An antibody approaching this site faced a problem of mixed chemistry. The target, a carrier domain-containing protein from Streptomyces, displayed the greasy side chains of Leu49, Ile52 and Leu56 along a helix. Polar and charged groups surrounded them: Asp47, Ser48 and Arg50 at one end, and Glu59, Glu60, Glu66 and Gln69 around the other. Covering the nonpolar surface meant coming close to groups that give up their water only at a cost. Nothing was tested at the bench, so all the structures and effects on binding described here are computed predictions.

The target sequence was: MTSSTGTPALNEDETRSKVYAIVGAMAPAGDATLTDDTELFADLAYDSLRLIELTLALEEGFGLGELAQERTATVTTLGDIVRLVTEVRRETEARRAEAGR

The starting antibody Fv was: VH: DVQLQESGPSLVKPSQTLSLTCSVTGDSITRGLLSWIRKFPGNRLEYMGFVLYGGSTNYNPSLKSRISITRDTSKNQYYLDLNSVTTEDTATYYCANKGFAYWGQGTLVTVSA VL: DIVLTQSPATLSVTPGNSVSLSCRASQSINNNLHWYQQKSHESPRLLIKYASTLQSGIPSRFSGSGSGTDFTLSINSVETEDFGMYFCQQTLGLPFTFGGGTKLEIK

Modelled complex:
């Protein structure tokens, strides 16, 4: 989890853990066992509004810019979300490193 | 608390573009979706579409060729344009935020020659 | 589109009595059903989200139940301020859709 840089490096396992927490808190059932294969609509009873609200919660929770609707339109599983957030986090950190210089 | 207020003309002629503004004020300029909904005479509600803070949109397919929803984040304003209106577009128009939890007061738009 | 059918169209009740309003969906929507109240010359007010969760600030005499296709809004001991229109809304699928409404009026 932590690196020798004094600030933990962003990694997929940390991202997965936080994604799972946010998705679980927003699911209608509340107590489902979550894996990367868990489907938002079929397994967690998400609807279109919850998916939109989840996108906004992920943006806020990870300090991201807007998650483009084109990128989120094909999301169906928790694993899909973890991959998307991981990718966007890396893009965001790269842009912040350039701006901070 | 979030406050929403619709504004724009109350009378529009057929074939023109109906243009409305939703002004959002309150303690949070949120990253939530902003939706437009209309209520026809006879109490039928219709979801028109939404825009996210970042600009992405979704439109009711029944309106897709005629509707545009945009925003200006520097003014915290959201805009509805509905092209080529007919008298069937006469309705009270609402904007709503945060998953339809907060609604504006509504503005009646009459389409008449 | 997912069609929501509300019944009855009009419900007359004496204050102090309890009522139930029905919303039926054309397909299963799990619990993705919300209830709104709209009084004359006002905007809709969210009462119940996700079938049974009471919105903050709404009196506890309002409750919601149901899942799948059949949903009920219950008002225990109706008060004079409760008269008006009630709408259900589904958010499972786009476009979001509303029911035709039930008018609650004084008997």
């Amino acid at each position: 989890m932590t690196s020798s840089t004094g600030t933990p490096a962003l990694n997929e396992d940390e991202t997965r853990s936080k994604v799972y927490a946010i998705v679980g808190a927003m699911a209608p059932a509340g107590d489902a066992t979550l894996t990367d294969d868990t489907e938002l609509f079929a397994d967690l009873a998400y609807d279109s509004l919850r998916l939109i609200e989840l996108t906004l919660a992920l943006e806020e929770g990870f300090g991201l810019g807007e998650l483009a609707q084109e990128r989120t339109a094909t999301v169906t599983t928790l694993g899909d979300i973890v991959r998307l957030v991981t990718e966007v986090r890396r893009e965001t950190e790269a842009r912040r490193a350039e701006a901070g210089r | 608390d979030v406050q929403l207020q619709e504004s724009g003309p109350s009378l529009v002629k057929p074939s023109q573009t109906l243009s409305l503004t939703c002004s959002v004020t309150g303690d949070s300029i949120t990253r939530g979706l902003l939706s437009w909904i209309r209520k026809f005479p006879g109490n039928r509600l219709e979801y028109m579409g939404f825009v996210l803070y970042g600009g992405s949109t979704n439109y009711n397919p029944s309106l897709k060729s005629r509707i545009s929803i945009t925003r200006d984040t520097s003014k915290n304003q959201y805009y509805l344009d509905l092209n080529s209106v007919t008298t069937e577009d006469t309705a009270t128009y609402y904007c709503a935020n945060k998953g339809f939890a907060y609604w504006g007061q509504g503005t009646l738009v009459t389409v008449s020659a | 589109d997912i069609v929501l059918t509300q019944s009855p169209a009009t419900l007359s009740v004496t204050p102090g009595n309890s009522v139930s309003l029905s919303c039926r969906a054309s397909q299963s929507i799990n619990n993705n059903l919300h209830w709104y109240q709209q009084k004359s010359h006002e905007s809709p007010r969210l009462l119940i989200k996700y079938a049974s969760t009471l919105q903050s600030g709404i009196p506890s005499r309002f409750s919601g139940s149901g899942s799948g296709t059949d949903f009920t809004l219950s008002i225990n001991s109706v008060e004079t301020e409760d008269f008006g229109m009630y709408f259900c809304q589904q958010t499972l699928g786009l476009p979001f859709t509303f029911g035709g409404g039930t008018k609650l009026e004084i008997k």

Residues marked H: and L: belong to the antibody's heavy and light chains, and those without a prefix belong to the target. Numbering runs sequentially along each chain rather than following an antibody scheme.

In the starting model, CDR-L3 lay against Asp47, Ser48 and Leu49, while L:Asn32 and L:Tyr50 rested on Asp47 and Arg50, respectively. On the heavy chain, H:Leu33 covered Leu49, and H:Phe50 and H:Leu52 covered Ile52. H:Arg31 formed a salt bridge with Glu59, and H:Ser56 hydrogen-bonded to Glu66. Each trial applied its swaps to the working design, meaning the best one so far, and was judged against it.

Trial 1, L:Leu92Glu, was expected to hurt binding. The CDR-L3 leucine had packed against Asp47 while its backbone hydrogen-bonded to Ser48. With glutamate there, the model could not place the antibody reliably. A plausible reason was that the swap set a negative charge beside the carboxylate of Asp47.

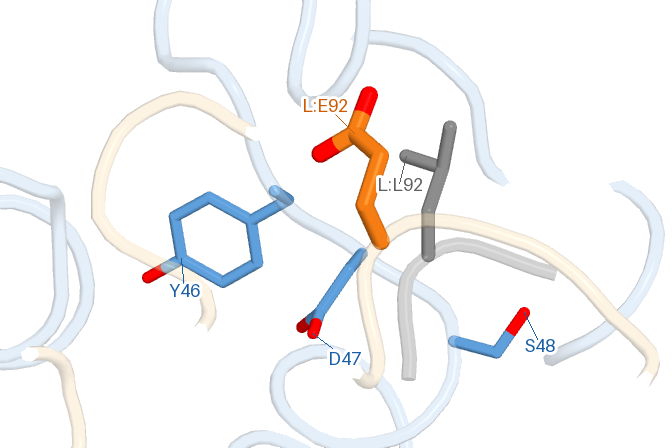
The site of L:Leu92Glu near Tyr46, Asp47 and Ser48, with the old side chain in gray, the new one in orange and target residues in blue, as in all the close-ups. Here and below, any dashes link polar atoms that lie close in one sampled model; only those that persist from model to model count as bonds in the text.

In trial 2, L:Phe96Thr came out behind in the prediction. The phenyl ring, also in CDR-L3, had lain against Leu49, and the variant gave no trustworthy complex. Threonine is much shorter and partly polar, so it probably could not supply the same nonpolar cover.

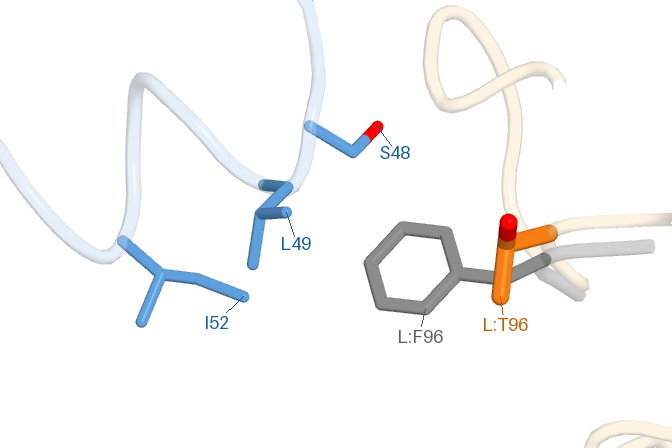
L:Phe96Thr shown with the target's Ser48, Leu49 and Ile52.

With L:Asn31Thr, trial 3 was more likely to bind, by the model, and became the working design. This CDR-L1 asparagine had only grazed Pro28 and Arg50, and the threonine made no consistent contact with the target. The contacts therefore did not explain the gain.

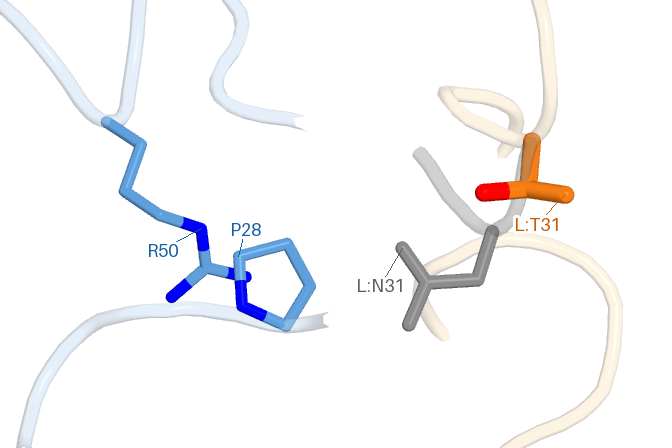
L:Asn31Thr with Pro28 and Arg50 of the target.

Trial 4 introduced L:Gly93Asp and came out about level in the prediction, so the glycine stayed. Both residues merely brushed Ser48. Unlike its neighbor at L:92, this position accepted an acid, perhaps because it was so little engaged with the target.

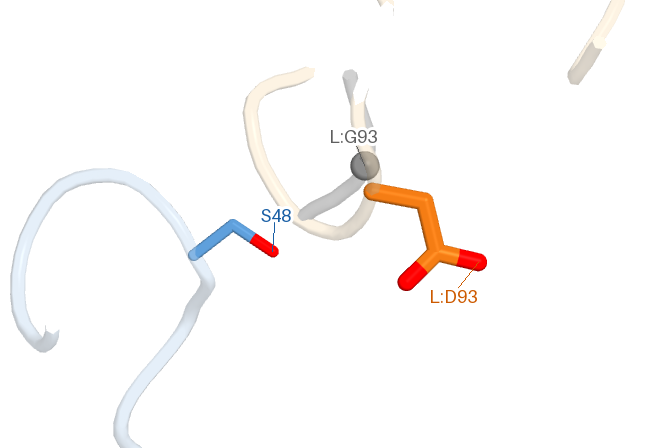
L:Gly93Asp beside the target's Ser48.

L:Asn32Tyr + L:Gly93Arg, in trial 5, left the antibody less likely to bind, by the model. L:Asn32 had packed on Asp47 and L:Gly93 had skimmed Ser48, but no dependable arrangement emerged for the variant. Both swaps added considerable bulk near the same short stretch of the target. Crowding was a possible cause, though it could not be assigned to either one.

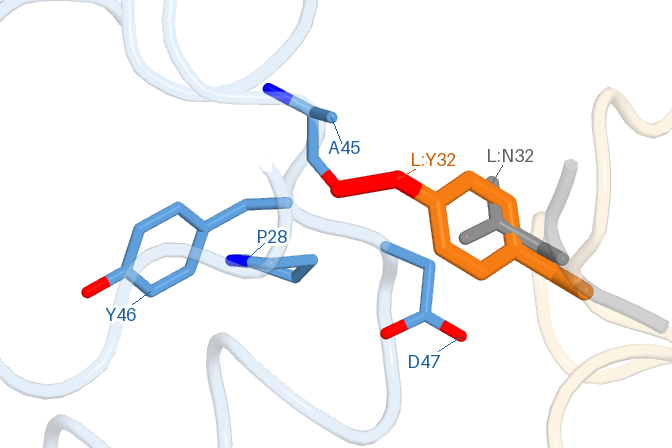
L:Asn32Tyr among the target residues Pro28, Ala45, Tyr46 and Asp47.

Trial 6 made the swap L:Tyr50Phe, which was expected to hurt a great deal. The CDR-L2 tyrosine had packed against Arg50, and without its hydroxyl the model found no convincing way to seat the antibody. That polar group may have suited the charged surroundings of Arg50 and Asp47, but the packing contact alone did not account for so large a loss.

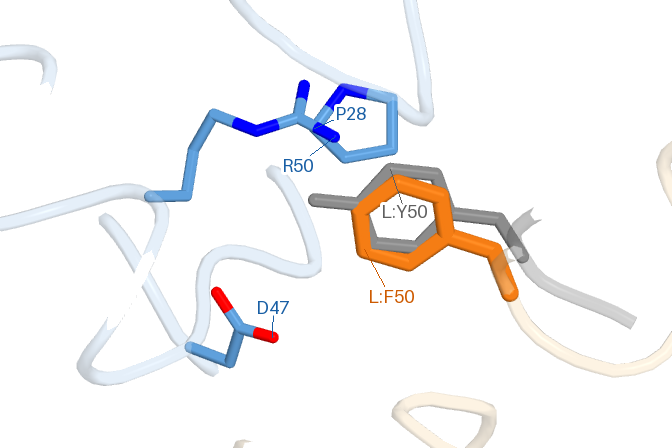
L:Tyr50Phe with the target's Pro28, Asp47 and Arg50.

H:Leu33Met came out ahead in the prediction in trial 7. Leucine at this CDR-H1 position had packed only on Leu49, whereas methionine reached Ile52 as well. Its longer, unbranched side chain probably fitted along the helix more easily while remaining nonpolar. Elsewhere, L:Tyr50 gained packing on Asp47, and H:Ser56 lost a hydrogen bond to Glu66. The methionine joined L:Thr31 in the working design.

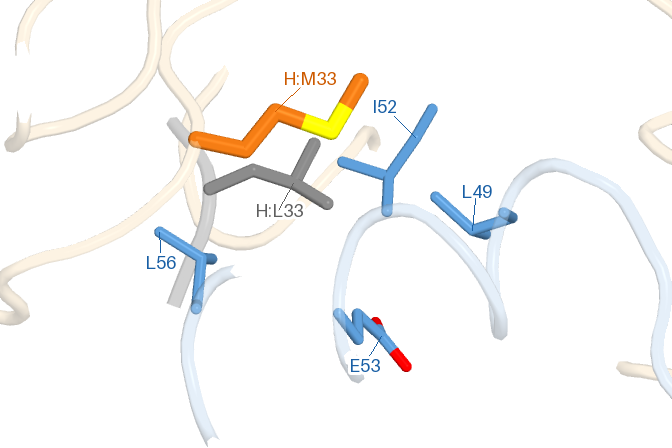
H:Leu33Met facing the target's Leu49, Ile52, Glu53 and Leu56.

In trial 8, H:Ser56Thr was expected to hurt. The CDR-H2 serine had simply rested against Glu66. Threonine kept that contact, hydrogen-bonded to Glu66 through both side chain and backbone, and packed on Gln69. These additions did not explain the loss, although they illustrated a general caution: a hydrogen bond to an exposed carboxylate replaces one to water and may bring little net benefit.

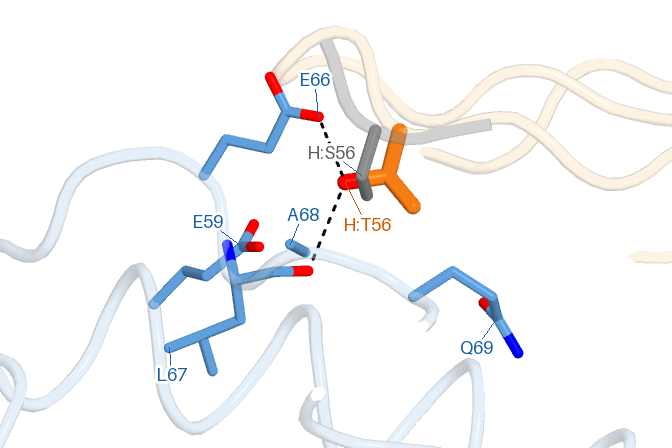
H:Ser56Thr with Glu59, Glu66, Leu67, Ala68 and Gln69 of the target.

Trial 9 tried H:Leu52Arg, and the result was less likely to bind, by the model. Leucine had packed on Ile52 and Leu56. Arginine instead formed salt bridges with Glu59 and Glu66, packed on Glu66 and hydrogen-bonded to the backbone of Leu67. Its neighbors H:Gly54, H:Gly55 and H:Ser56 also gained hydrogen bonds to Glu66, though the serine lost its packing there. The likely lesson was that this whole polar network was worth less than the leucine's fit against the nonpolar face of the helix.

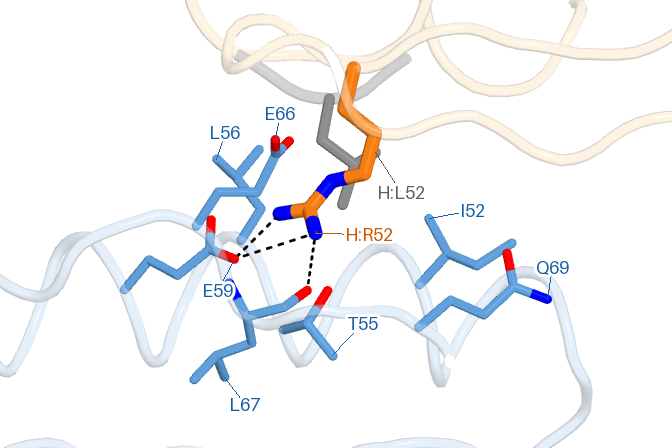
H:Leu52Arg amid the target's Ile52, Thr55, Leu56, Glu59, Glu66, Leu67 and Gln69.

H:Gly55Asn, in trial 10, came out far behind in the prediction. The glycine had made only glancing contact with Glu66, yet replacing it left the model without a credible complex. Lost contact could hardly explain this. Glycine permits backbone angles and close approaches that most residues resist, so the swap may have disturbed the CDR-H2 turn or crowded the target.

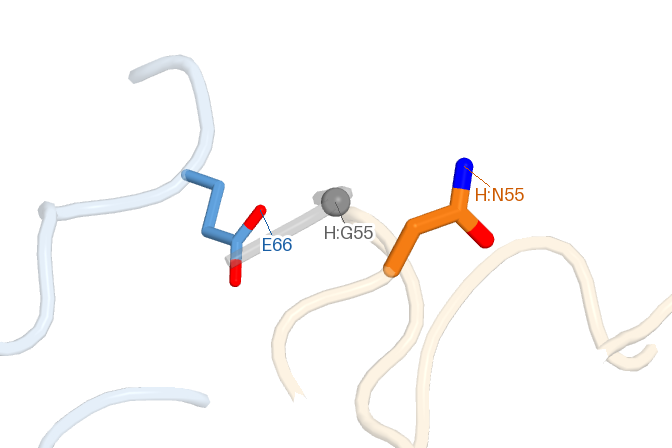
H:Gly55Asn next to the target's Glu66.

Trial 11, H:Ser56Leu, was expected to hurt binding. Where serine had packed on Glu66, leucine packed on Ala68 and Gln69 and made a backbone hydrogen bond to Glu66. A polar and a nonpolar replacement had now both added contacts here and both fallen behind. This suggested that extra bulk at H:56 was unwelcome, whatever its chemistry.

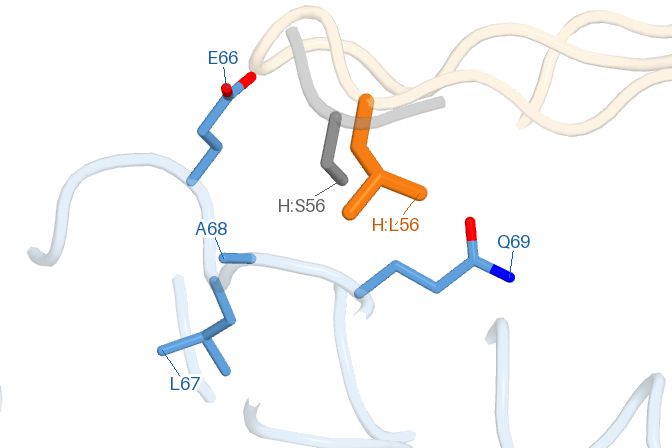
H:Ser56Leu with the target stretch Glu66, Leu67, Ala68 and Gln69.

Trial 12 combined H:Ser56Gly + L:Asn32Ser and was more likely to bind, by the model. Glycine gave up the packing on Glu66, only brushing that residue and Gln69. In CDR-L1, serine kept asparagine's packing on Asp47 and added a hydrogen bond to it. Less bulk at H:56 fitted the earlier trials, and a short hydroxyl donor suits a carboxylate, but neither swap was tried alone, so the credit could not be divided. Both entered the working design.

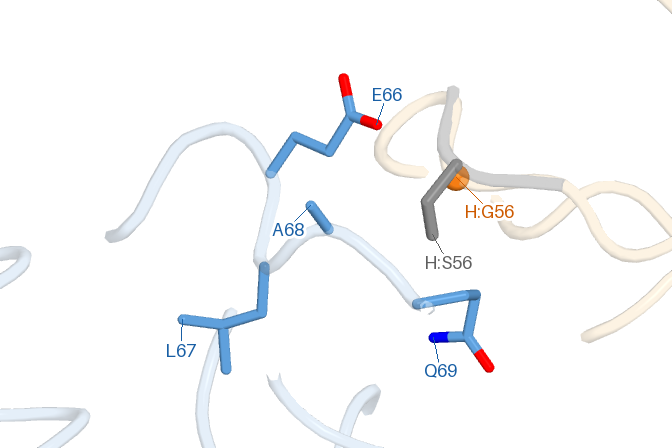
H:Ser56Gly near the target's Glu66, Leu67, Ala68 and Gln69.

The pair L:Tyr50Thr + L:Gly93Asp came out behind in the prediction in trial 13. By this stage, L:Tyr50 hydrogen-bonded to Asp47 and packed on both Asp47 and Arg50. Threonine retained only a faint touch on Arg50, while L:Asp93 skimmed Ser48 as glycine had. New packing of H:Phe100 on Leu49 and L:Leu94 on Ile52 did not make up the difference. Since L:Gly93Asp alone had been neutral, the lost tyrosine was the likelier cause, although that comparison came from an earlier working design.

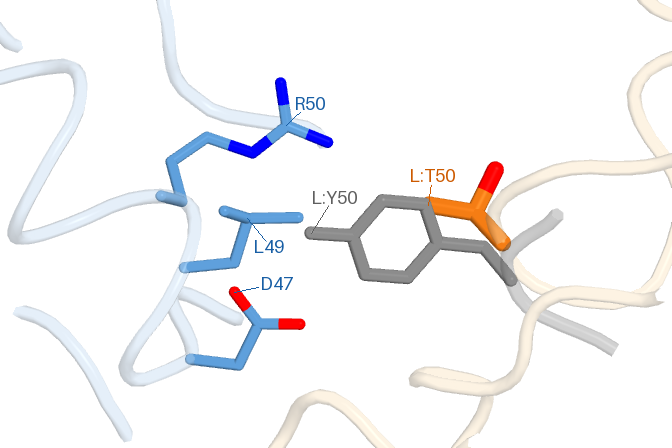
L:Tyr50Thr with Asp47, Leu49 and Arg50 of the target.

Trial 14 repeated L:Tyr50Phe in the updated working design, where it was expected to hurt. The ring packed on Pro28, Asp47 and Arg50 but could not hydrogen-bond to Asp47. Farther away, H:Leu52 lost its packing on Thr55 and Leu56, and L:Phe96 lost Ile52, while H:Phe100 gained Leu49 and the backbone of H:Thr57 bonded to Gln69. Taken together, the variants at L:50 suggested that it needed both the reach of the ring and the hydroxyl at its tip.

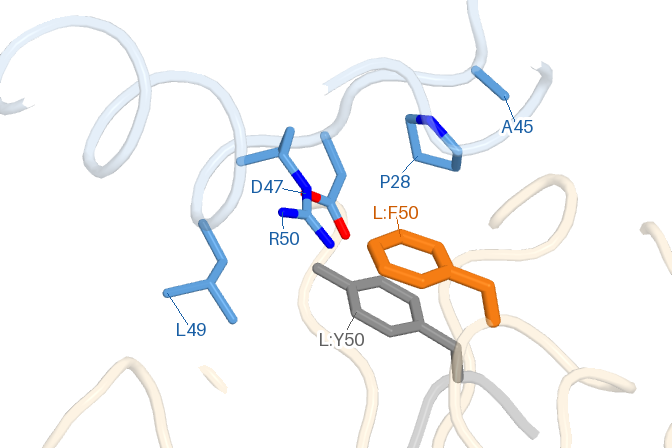
L:Tyr50Phe among the target's Pro28, Ala45, Asp47, Leu49 and Arg50.

L:Thr91Ser, in trial 15, was expected to make little difference and was not kept. Serine preserved the threonine's hydrogen bond to Asp47, its backbone-to-backbone bonds with Ser48 and Leu49, and its packing on Leu49. The methyl group seemed dispensable as long as the hydroxyl and backbone remained in place.

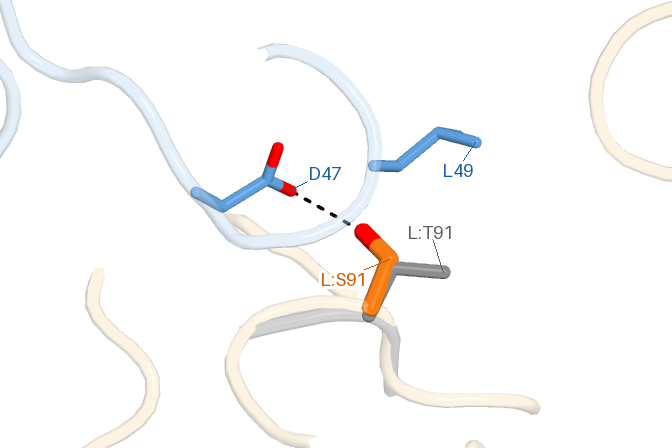
L:Thr91Ser beside the target's Asp47 and Leu49.

With H:Leu52Phe + L:Leu92Ser, trial 16 was much less likely to bind, by the model. H:Leu52 had spanned Ile52, Thr55 and Leu56, but phenylalanine touched Ile52 and Gln69 instead. L:Leu92 had packed on Phe41 and Asp47 and hydrogen-bonded to Ser48 through its backbone, whereas serine barely reached Asp47 and Ser48. L:Phe96 also lost Ile52. Serine has the same backbone as leucine, so the missing bonds suggested that the loop had shifted relative to the target. Either swap, or both, could have been responsible.

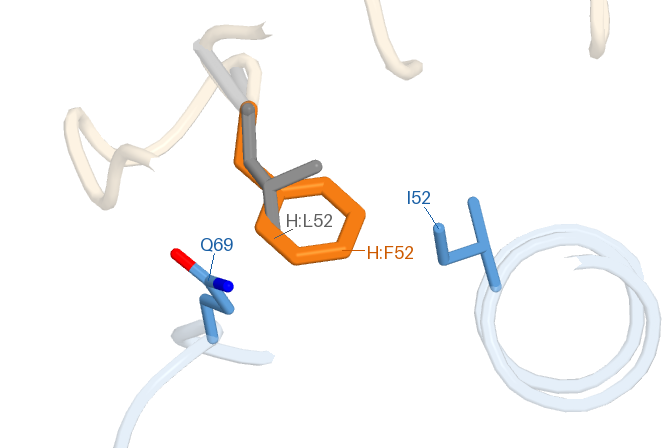
H:Leu52Phe with the target's Ile52 and Gln69, the old binder laid onto the new pose.

In trial 17, H:Phe50Trp was expected to hurt. Tryptophan packed on Ile52 and Gln69 just as phenylalanine had, but nearby H:Leu52 lost its contact with Thr55. The larger ring may have nudged its CDR-H2 neighbor out of place without finding any new partner of its own.

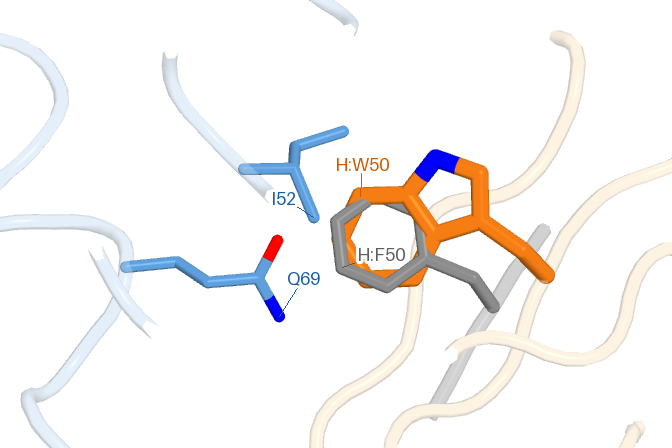
H:Phe50Trp with Ile52 and Gln69 of the target.

H:Gly32Tyr + L:Thr91Tyr put trial 18 far behind in the prediction. At H:32, tyrosine only grazed Leu56, as glycine had. At L:91, it kept the backbone bonds to Ser48 and Leu49 and the packing on Leu49, but packed on Asp47 instead of hydrogen-bonding to it. L:Tyr50 lost both its bond and its packing to Asp47, and H:Leu52 lost Ile52. Crowding around Asp47 was a reasonable inference, though the two swaps were never separated.

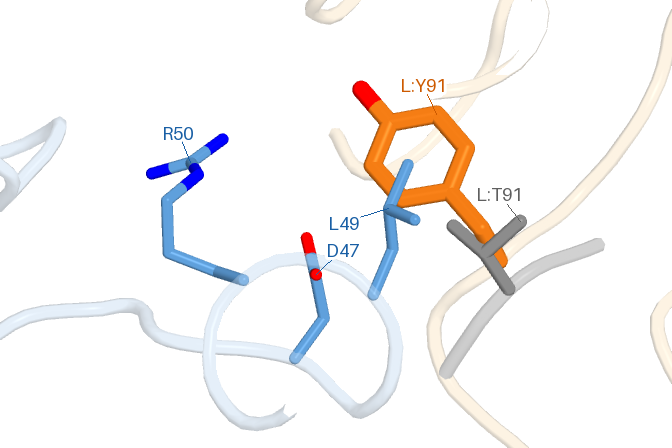
L:Thr91Tyr with the target's Asp47, Leu49 and Arg50.

The best design overall was therefore the one from trial 12, carrying H:Leu33Met + H:Ser56Gly + L:Asn31Thr + L:Asn32Ser. It came out far ahead of the start in the prediction, although its modelled interface was only moderately certain.

Its sequences were: VH: DVQLQESGPSLVKPSQTLSLTCSVTGDSITRGMLSWIRKFPGNRLEYMGFVLYGGGTNYNPSLKSRISITRDTSKNQYYLDLNSVTTEDTATYYCANKGFAYWGQGTLVTVSA VL: DIVLTQSPATLSVTPGNSVSLSCRASQSINTSLHWYQQKSHESPRLLIKYASTLQSGIPSRFSGSGSGTDFTLSINSVETEDFGMYFCQQTLGLPFTFGGGTKLEIK

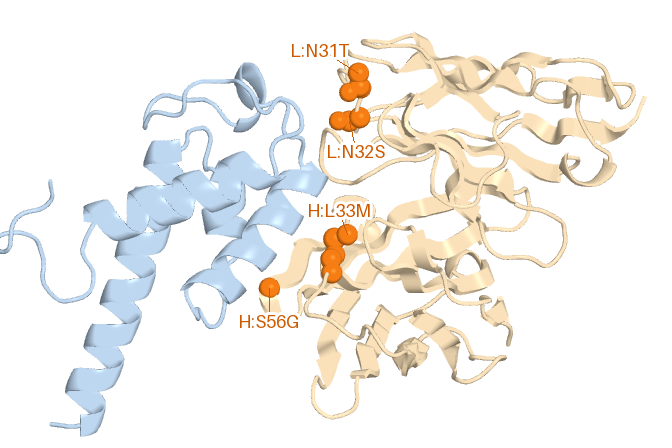
The whole final complex, with the target in pale blue, the binder in pale orange and the side chains that differ from the start as orange spheres.

At the Asp47 end of the site, the predictions favored hydroxyl groups with the right reach: serine at L:32, threonine or serine at L:91, and tyrosine at L:50, whose ring also lay against Arg50. Beside them, the CDR-L3 backbone bonded to Ser48 and Leu49, and leucine at L:92 packed on Phe41 and Asp47. Along the helix, they favored well-fitted nonpolar side chains: methionine at H:33 and phenylalanine at L:96 over Leu49 and Ile52, phenylalanine at H:50 on Ile52 and Gln69, and leucine at H:52 across Ile52, Thr55 and Leu56. Near Glu66, the best design stayed small, with glycine at H:55 and H:56. Threonine was preferred at L:31 for no evident reason, and H:Arg31, which ended up against Glu60, was never varied.

The predictions argued against an acid at L:92, a small polar residue at L:96, and the loss of either ring or hydroxyl at L:50. They also disfavored added bulk at H:50, H:55 and H:56 and, less certainly, large rings crowded around Asp47. Salt bridges to the glutamates were a poor exchange when they cost the nonpolar packing on the helix.